Designing a minibinder against bacterial ureidoglycolate lyase

Target, ureidoglycolate lyase: MKLCRFSSGKEEKKGILENGKIKEVIGSFFTGFTVTTNEYDPDKVKFLPPVLPSKVVCVGRNYAEHAKELGNEVPEEPLIFLKPSTAIIGTEDCIIYPSTSREVHFEAELGVVIGKKCKAVTPDQAKDYILGFTCVNDVTARDIQKKENKFTRAKSFDTFCPIGPVIQTELNPLSVQVISRLNGEIKQNGNTKDMIHNVYQLISFISNVMTLLPGDLIATGTPSGVGPMNVGDTIEVEVEGIGILRNYVKQ

Starting binder: RLSEEDIRDLLRAYIRENASSLGPDQQDELFERFSEPFEAFLSSNGDQEALVEFHEAFQAAARRLRQ

All structures and effects described here came from a predictive model, not from measurement, and real binding may differ.

The first variant, E17→S in the binder's first helix, was far less likely to bind, by the model. E17 had rested against target K14, S28, F29 and F30, with hydrogen bonds to S28, to the F29 backbone and, through its own backbone, to R5. With serine, the binder could not be placed reliably. So short a side chain probably could not span this patch.

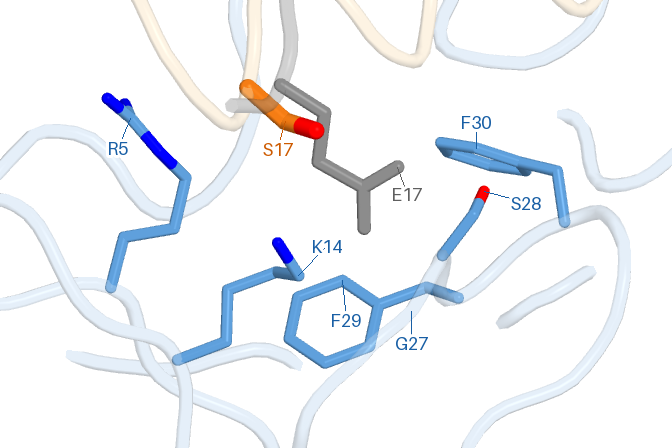
E17→S near target R5, K14 and S28 to F30, with the old side chain gray, the new one orange and target residues blue. Dashes in these pictures mark polar contacts in a single prediction; the text follows the consensus of the predictions, so the two can differ.

L10→S, in the same helix, gave a much poorer predicted binder. The leucine had lain against target T31 and P214, whereas serine only grazed T31. Binder L51 picked up a contact with target T34, but this apparently did not repay the loss of nonpolar packing.

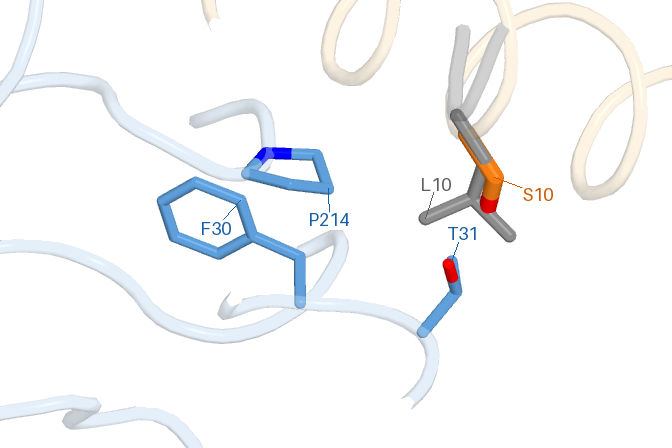
L10→S beside target F30, T31 and P214.

With N18→W, at the end of the first helix, the modelled likelihood of binding fell sharply. The asparagine had made hydrogen bonds to target K14 and the backbone of G27, and the tryptophan variant had no dependable placement. A bulky ring presumably could not stand in for a small amide that both donates and accepts hydrogen bonds.

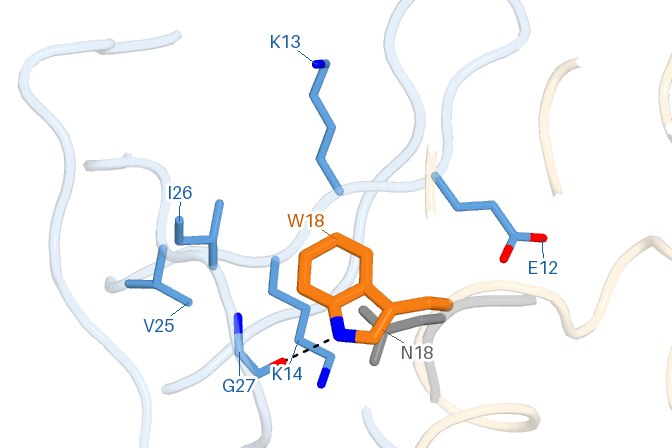
N18→W among target E12 to K14 and V25 to G27.

S21→Y, in the loop after that helix, left the design about as likely to bind, by the model, and was not kept. Side-chain and backbone hydrogen bonds to target E12 gave way to packing against that residue, while binder L51 and H55 gained contacts with target G32 and G27, respectively. These changes may have roughly cancelled.

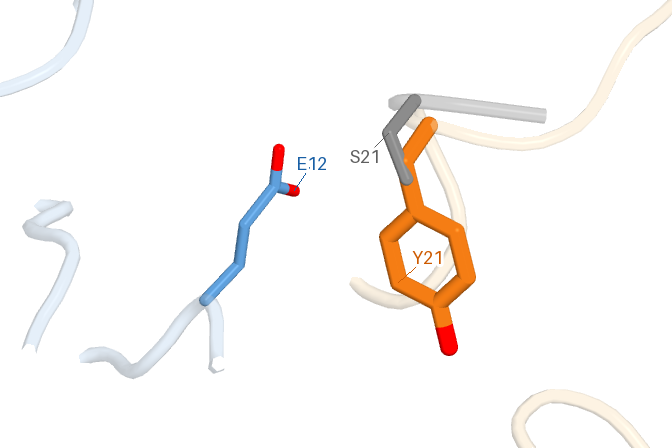
S21→Y next to target E12.

A13→W in the first helix made a far poorer predicted binder. Alanine had only brushed target F30 and P214. Tryptophan reached S54, L213 and P214 and hydrogen-bonded to the P214 backbone, but binder E5 lost its salt bridge to target K117, and binder L51 left target I26. The large ring may have won its contacts by displacing the rest of the binder.

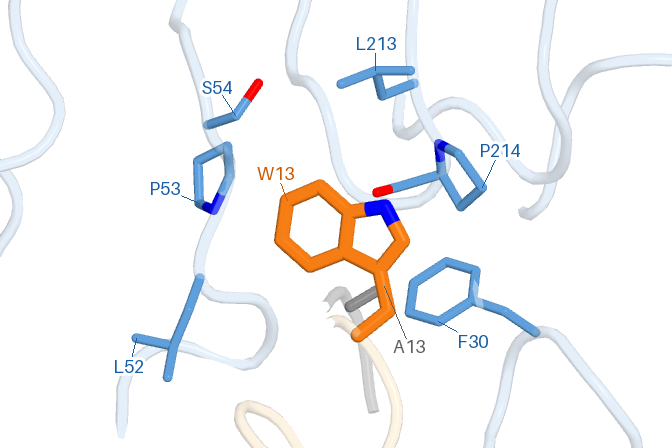
A13→W with target F30, L52 to S54, L213 and P214.

The loop mutation S20→L made binding less likely, by the model. Serine had hydrogen-bonded to target R5 and E12 and touched L52. Leucine kept only the L52 contact, and binder R16 lost its hydrogen bond to the L52 backbone. The lost polar bonds seemed to outweigh new contacts from binder L51 and H55 to target G32 and G27.

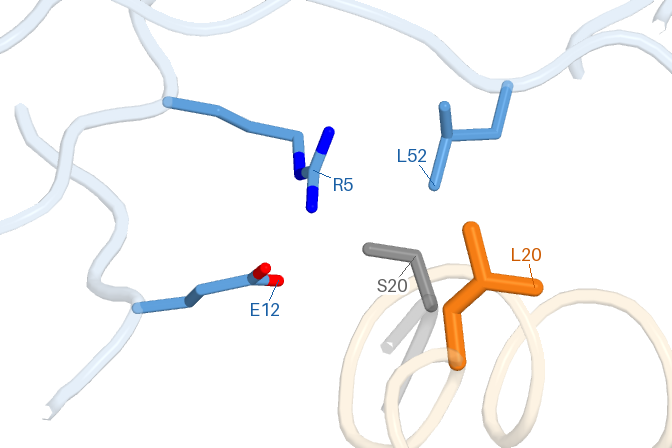
S20→L near target R5, E12 and L52.

D9→H, in the first helix, produced a better predicted binder and became the baseline. Both side chains lay against target L213, and the salt bridge from binder E5 to target K117 disappeared, so the contacts did not explain the gain. A mostly neutral ring might suit a leucine neighbour better than a carboxylate does.

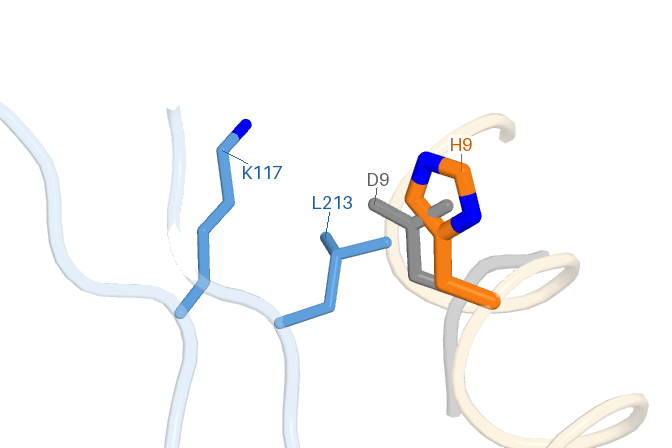
D9→H beside target K117 and L213.

On that baseline, F38→Y in the second helix lowered the predicted chance of binding. Phenylalanine had scarcely reached target T31, and tyrosine formed a hydrogen bond with it. Meanwhile binder L51 exchanged target I26 for T34, a shift that may have cost more than the bond supplied.

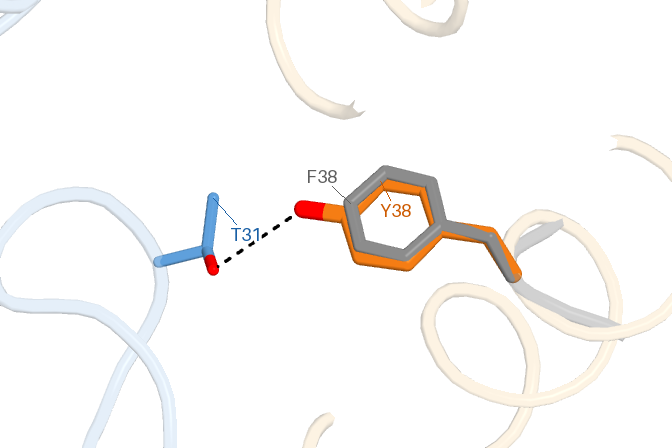
F38→Y next to target T31.

The model rated A19→I, in the loop, far less likely to bind. Neither residue made more than glancing contact with target E12, and binder L51 again moved from target I26 to T34. The local contacts did not account for so large a drop, though a branched side chain might have strained the loop.

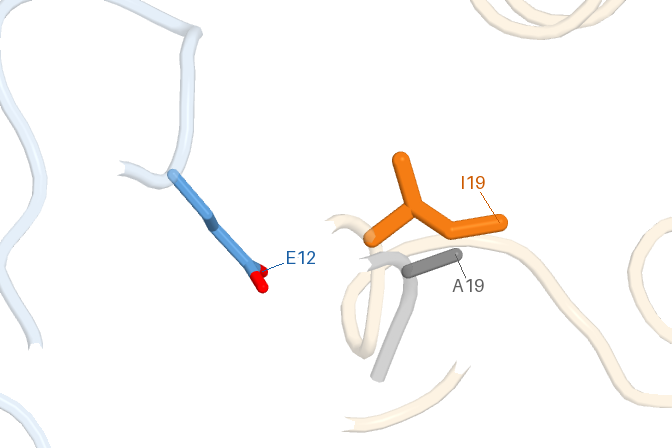
A19→I beside target E12.

Q59→M in the third helix was more likely to bind, by the model, and joined H9 in the baseline. Glutamine had been at the fringe of target E12, and methionine had no lasting contact with the target. Binder H55 gained packing against target G27, so the benefit was perhaps indirect, arising from how this helix sat.

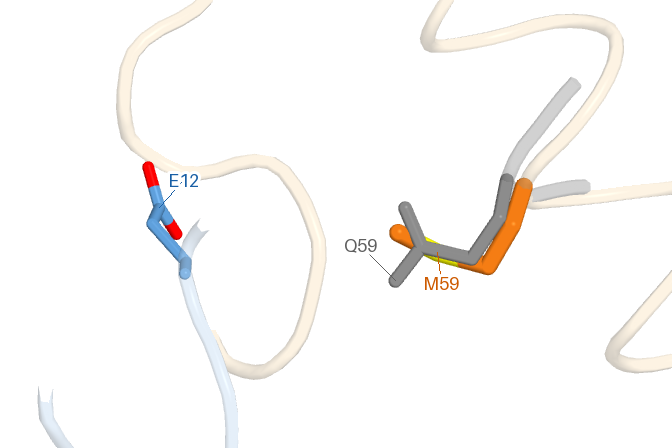
Q59→M with target E12.

L51→F, also in the third helix, yielded a much poorer predicted binder. In the baseline, leucine had nestled against target I26, G32 and F33. Phenylalanine touched G27 and G32 instead, and binder H55 lost its hydrogen bond to the G27 backbone. Since both side chains are hydrophobic, shape was the likely problem.

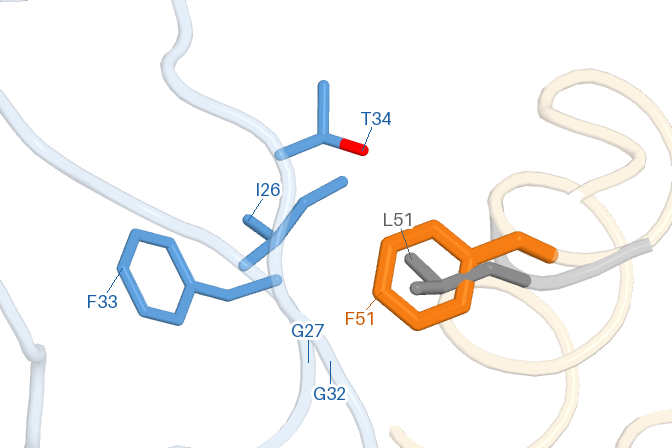
L51→F among target I26, G27 and G32 to T34.

After Y14→R in the first helix, binding was far less likely, by the model. Tyrosine had covered target G27 and S28, while the arginine variant had no trustworthy bound arrangement. A flat ring can lie closely over a glycine, something a flexible, charged chain probably did less well.

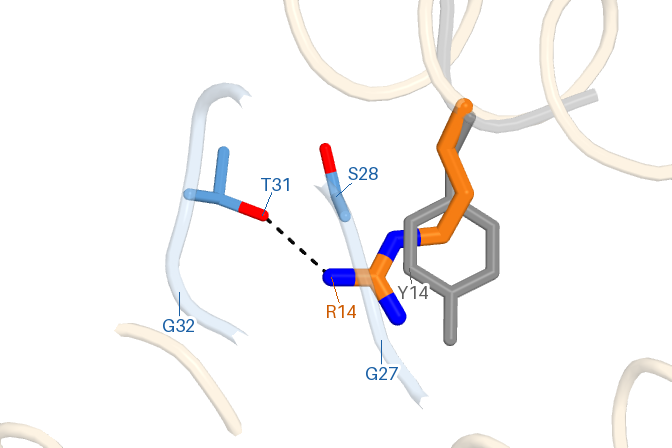
Y14→R near target G27, S28, T31 and G32.

L10→D was a far poorer predicted binder than the baseline. Aspartate still met target T31 but lost P214, and binder L51 traded target G32 for T34. Together with the serine variant, this suggested that position 10 needed a nonpolar side chain large enough to reach the proline.

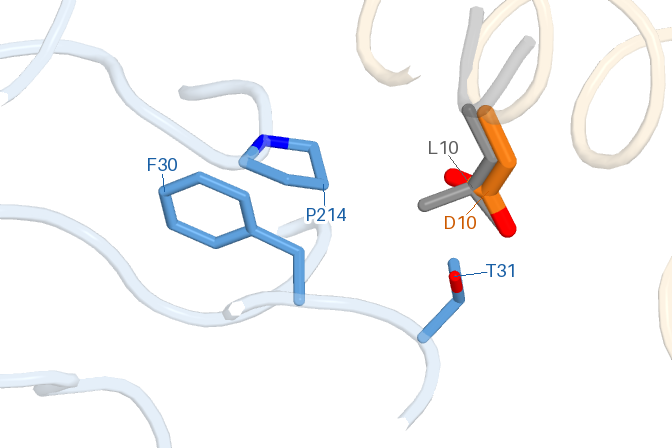
L10→D beside target F30, T31 and P214.

E17→I greatly reduced the modelled likelihood of binding. Glutamate's network with target R5, K14 and S28 to F30 gave way to a complex that could not be predicted with confidence. Neither small, polar serine nor hydrophobic isoleucine had substituted, suggesting a need for glutamate's combination of reach and hydrogen bonding.

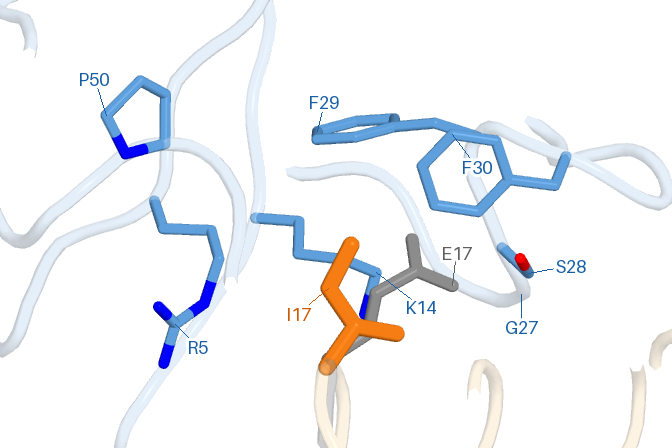
E17→I near target R5, K14, G27 to F30 and P50.

A13→V gave a better predicted binder and was kept. Where alanine had only skimmed target P214, valine settled against F30. Binder H9 gained packing on target P214 and a hydrogen bond to its backbone, and the backbone of binder A19 bonded to target E12. Valine plausibly filled a gap too small for tryptophan.

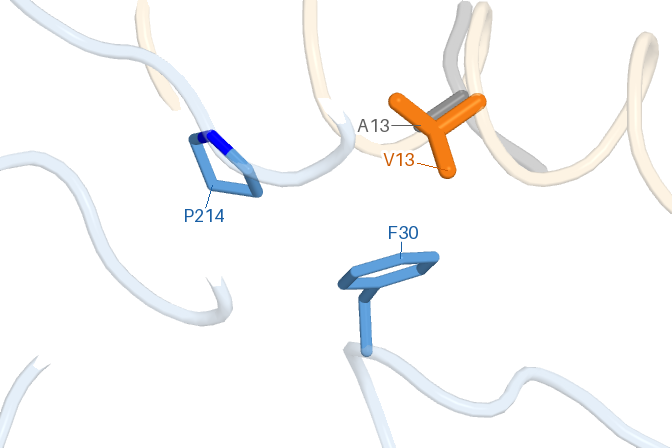
A13→V with target F30 and P214.

The best design overall carried D9→H/A13→V/Q59→M. By the model, it was far more likely to bind than the starting design, and its interface was predicted with confidence.

Final binder: RLSEEDIRHLLRVYIRENASSLGPDQQDELFERFSEPFEAFLSSNGDQEALVEFHEAFMAAARRLRQ

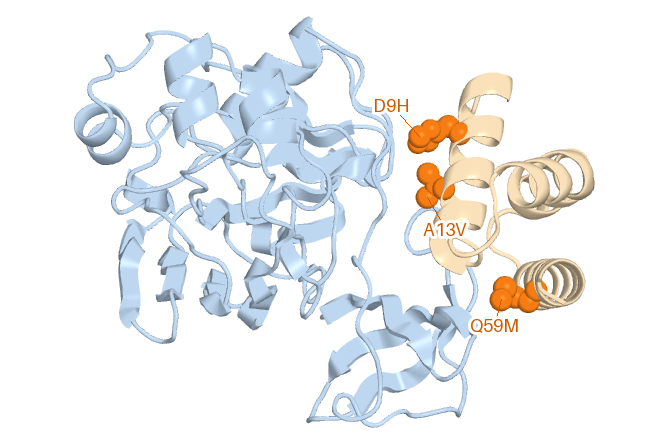
The final complex, with the target pale blue, the binder pale orange and the side chains from D9→H/A13→V/Q59→M as orange spheres.

For this target, the predictions favored closely fitted packing along the binder's first helix: histidine at 9 against target L213 and P214, leucine at 10 against T31 and P214, valine at 13 against F30, and tyrosine at 14 over G27 and S28. They also favored a polar cluster, with binder E17 and N18 engaging target K14 and the G27 to F30 loop, and binder S20 bonding to target R5 and E12. In the third helix they preferred leucine at 51, against target I26, G32 and F33, and methionine at 59, despite its lack of steady contact.

Binder position 21 tolerated tyrosine, but the predictions argued against small polar or acidic residues at 10, arginine at 14, serine or isoleucine at 17, tyrosine at 38, and bulky replacements at 13, 18, 19, 20 or 51. A new contact did not in itself make a better predicted binder, and modest changes that preserved the central packing and hydrogen bonds fared best.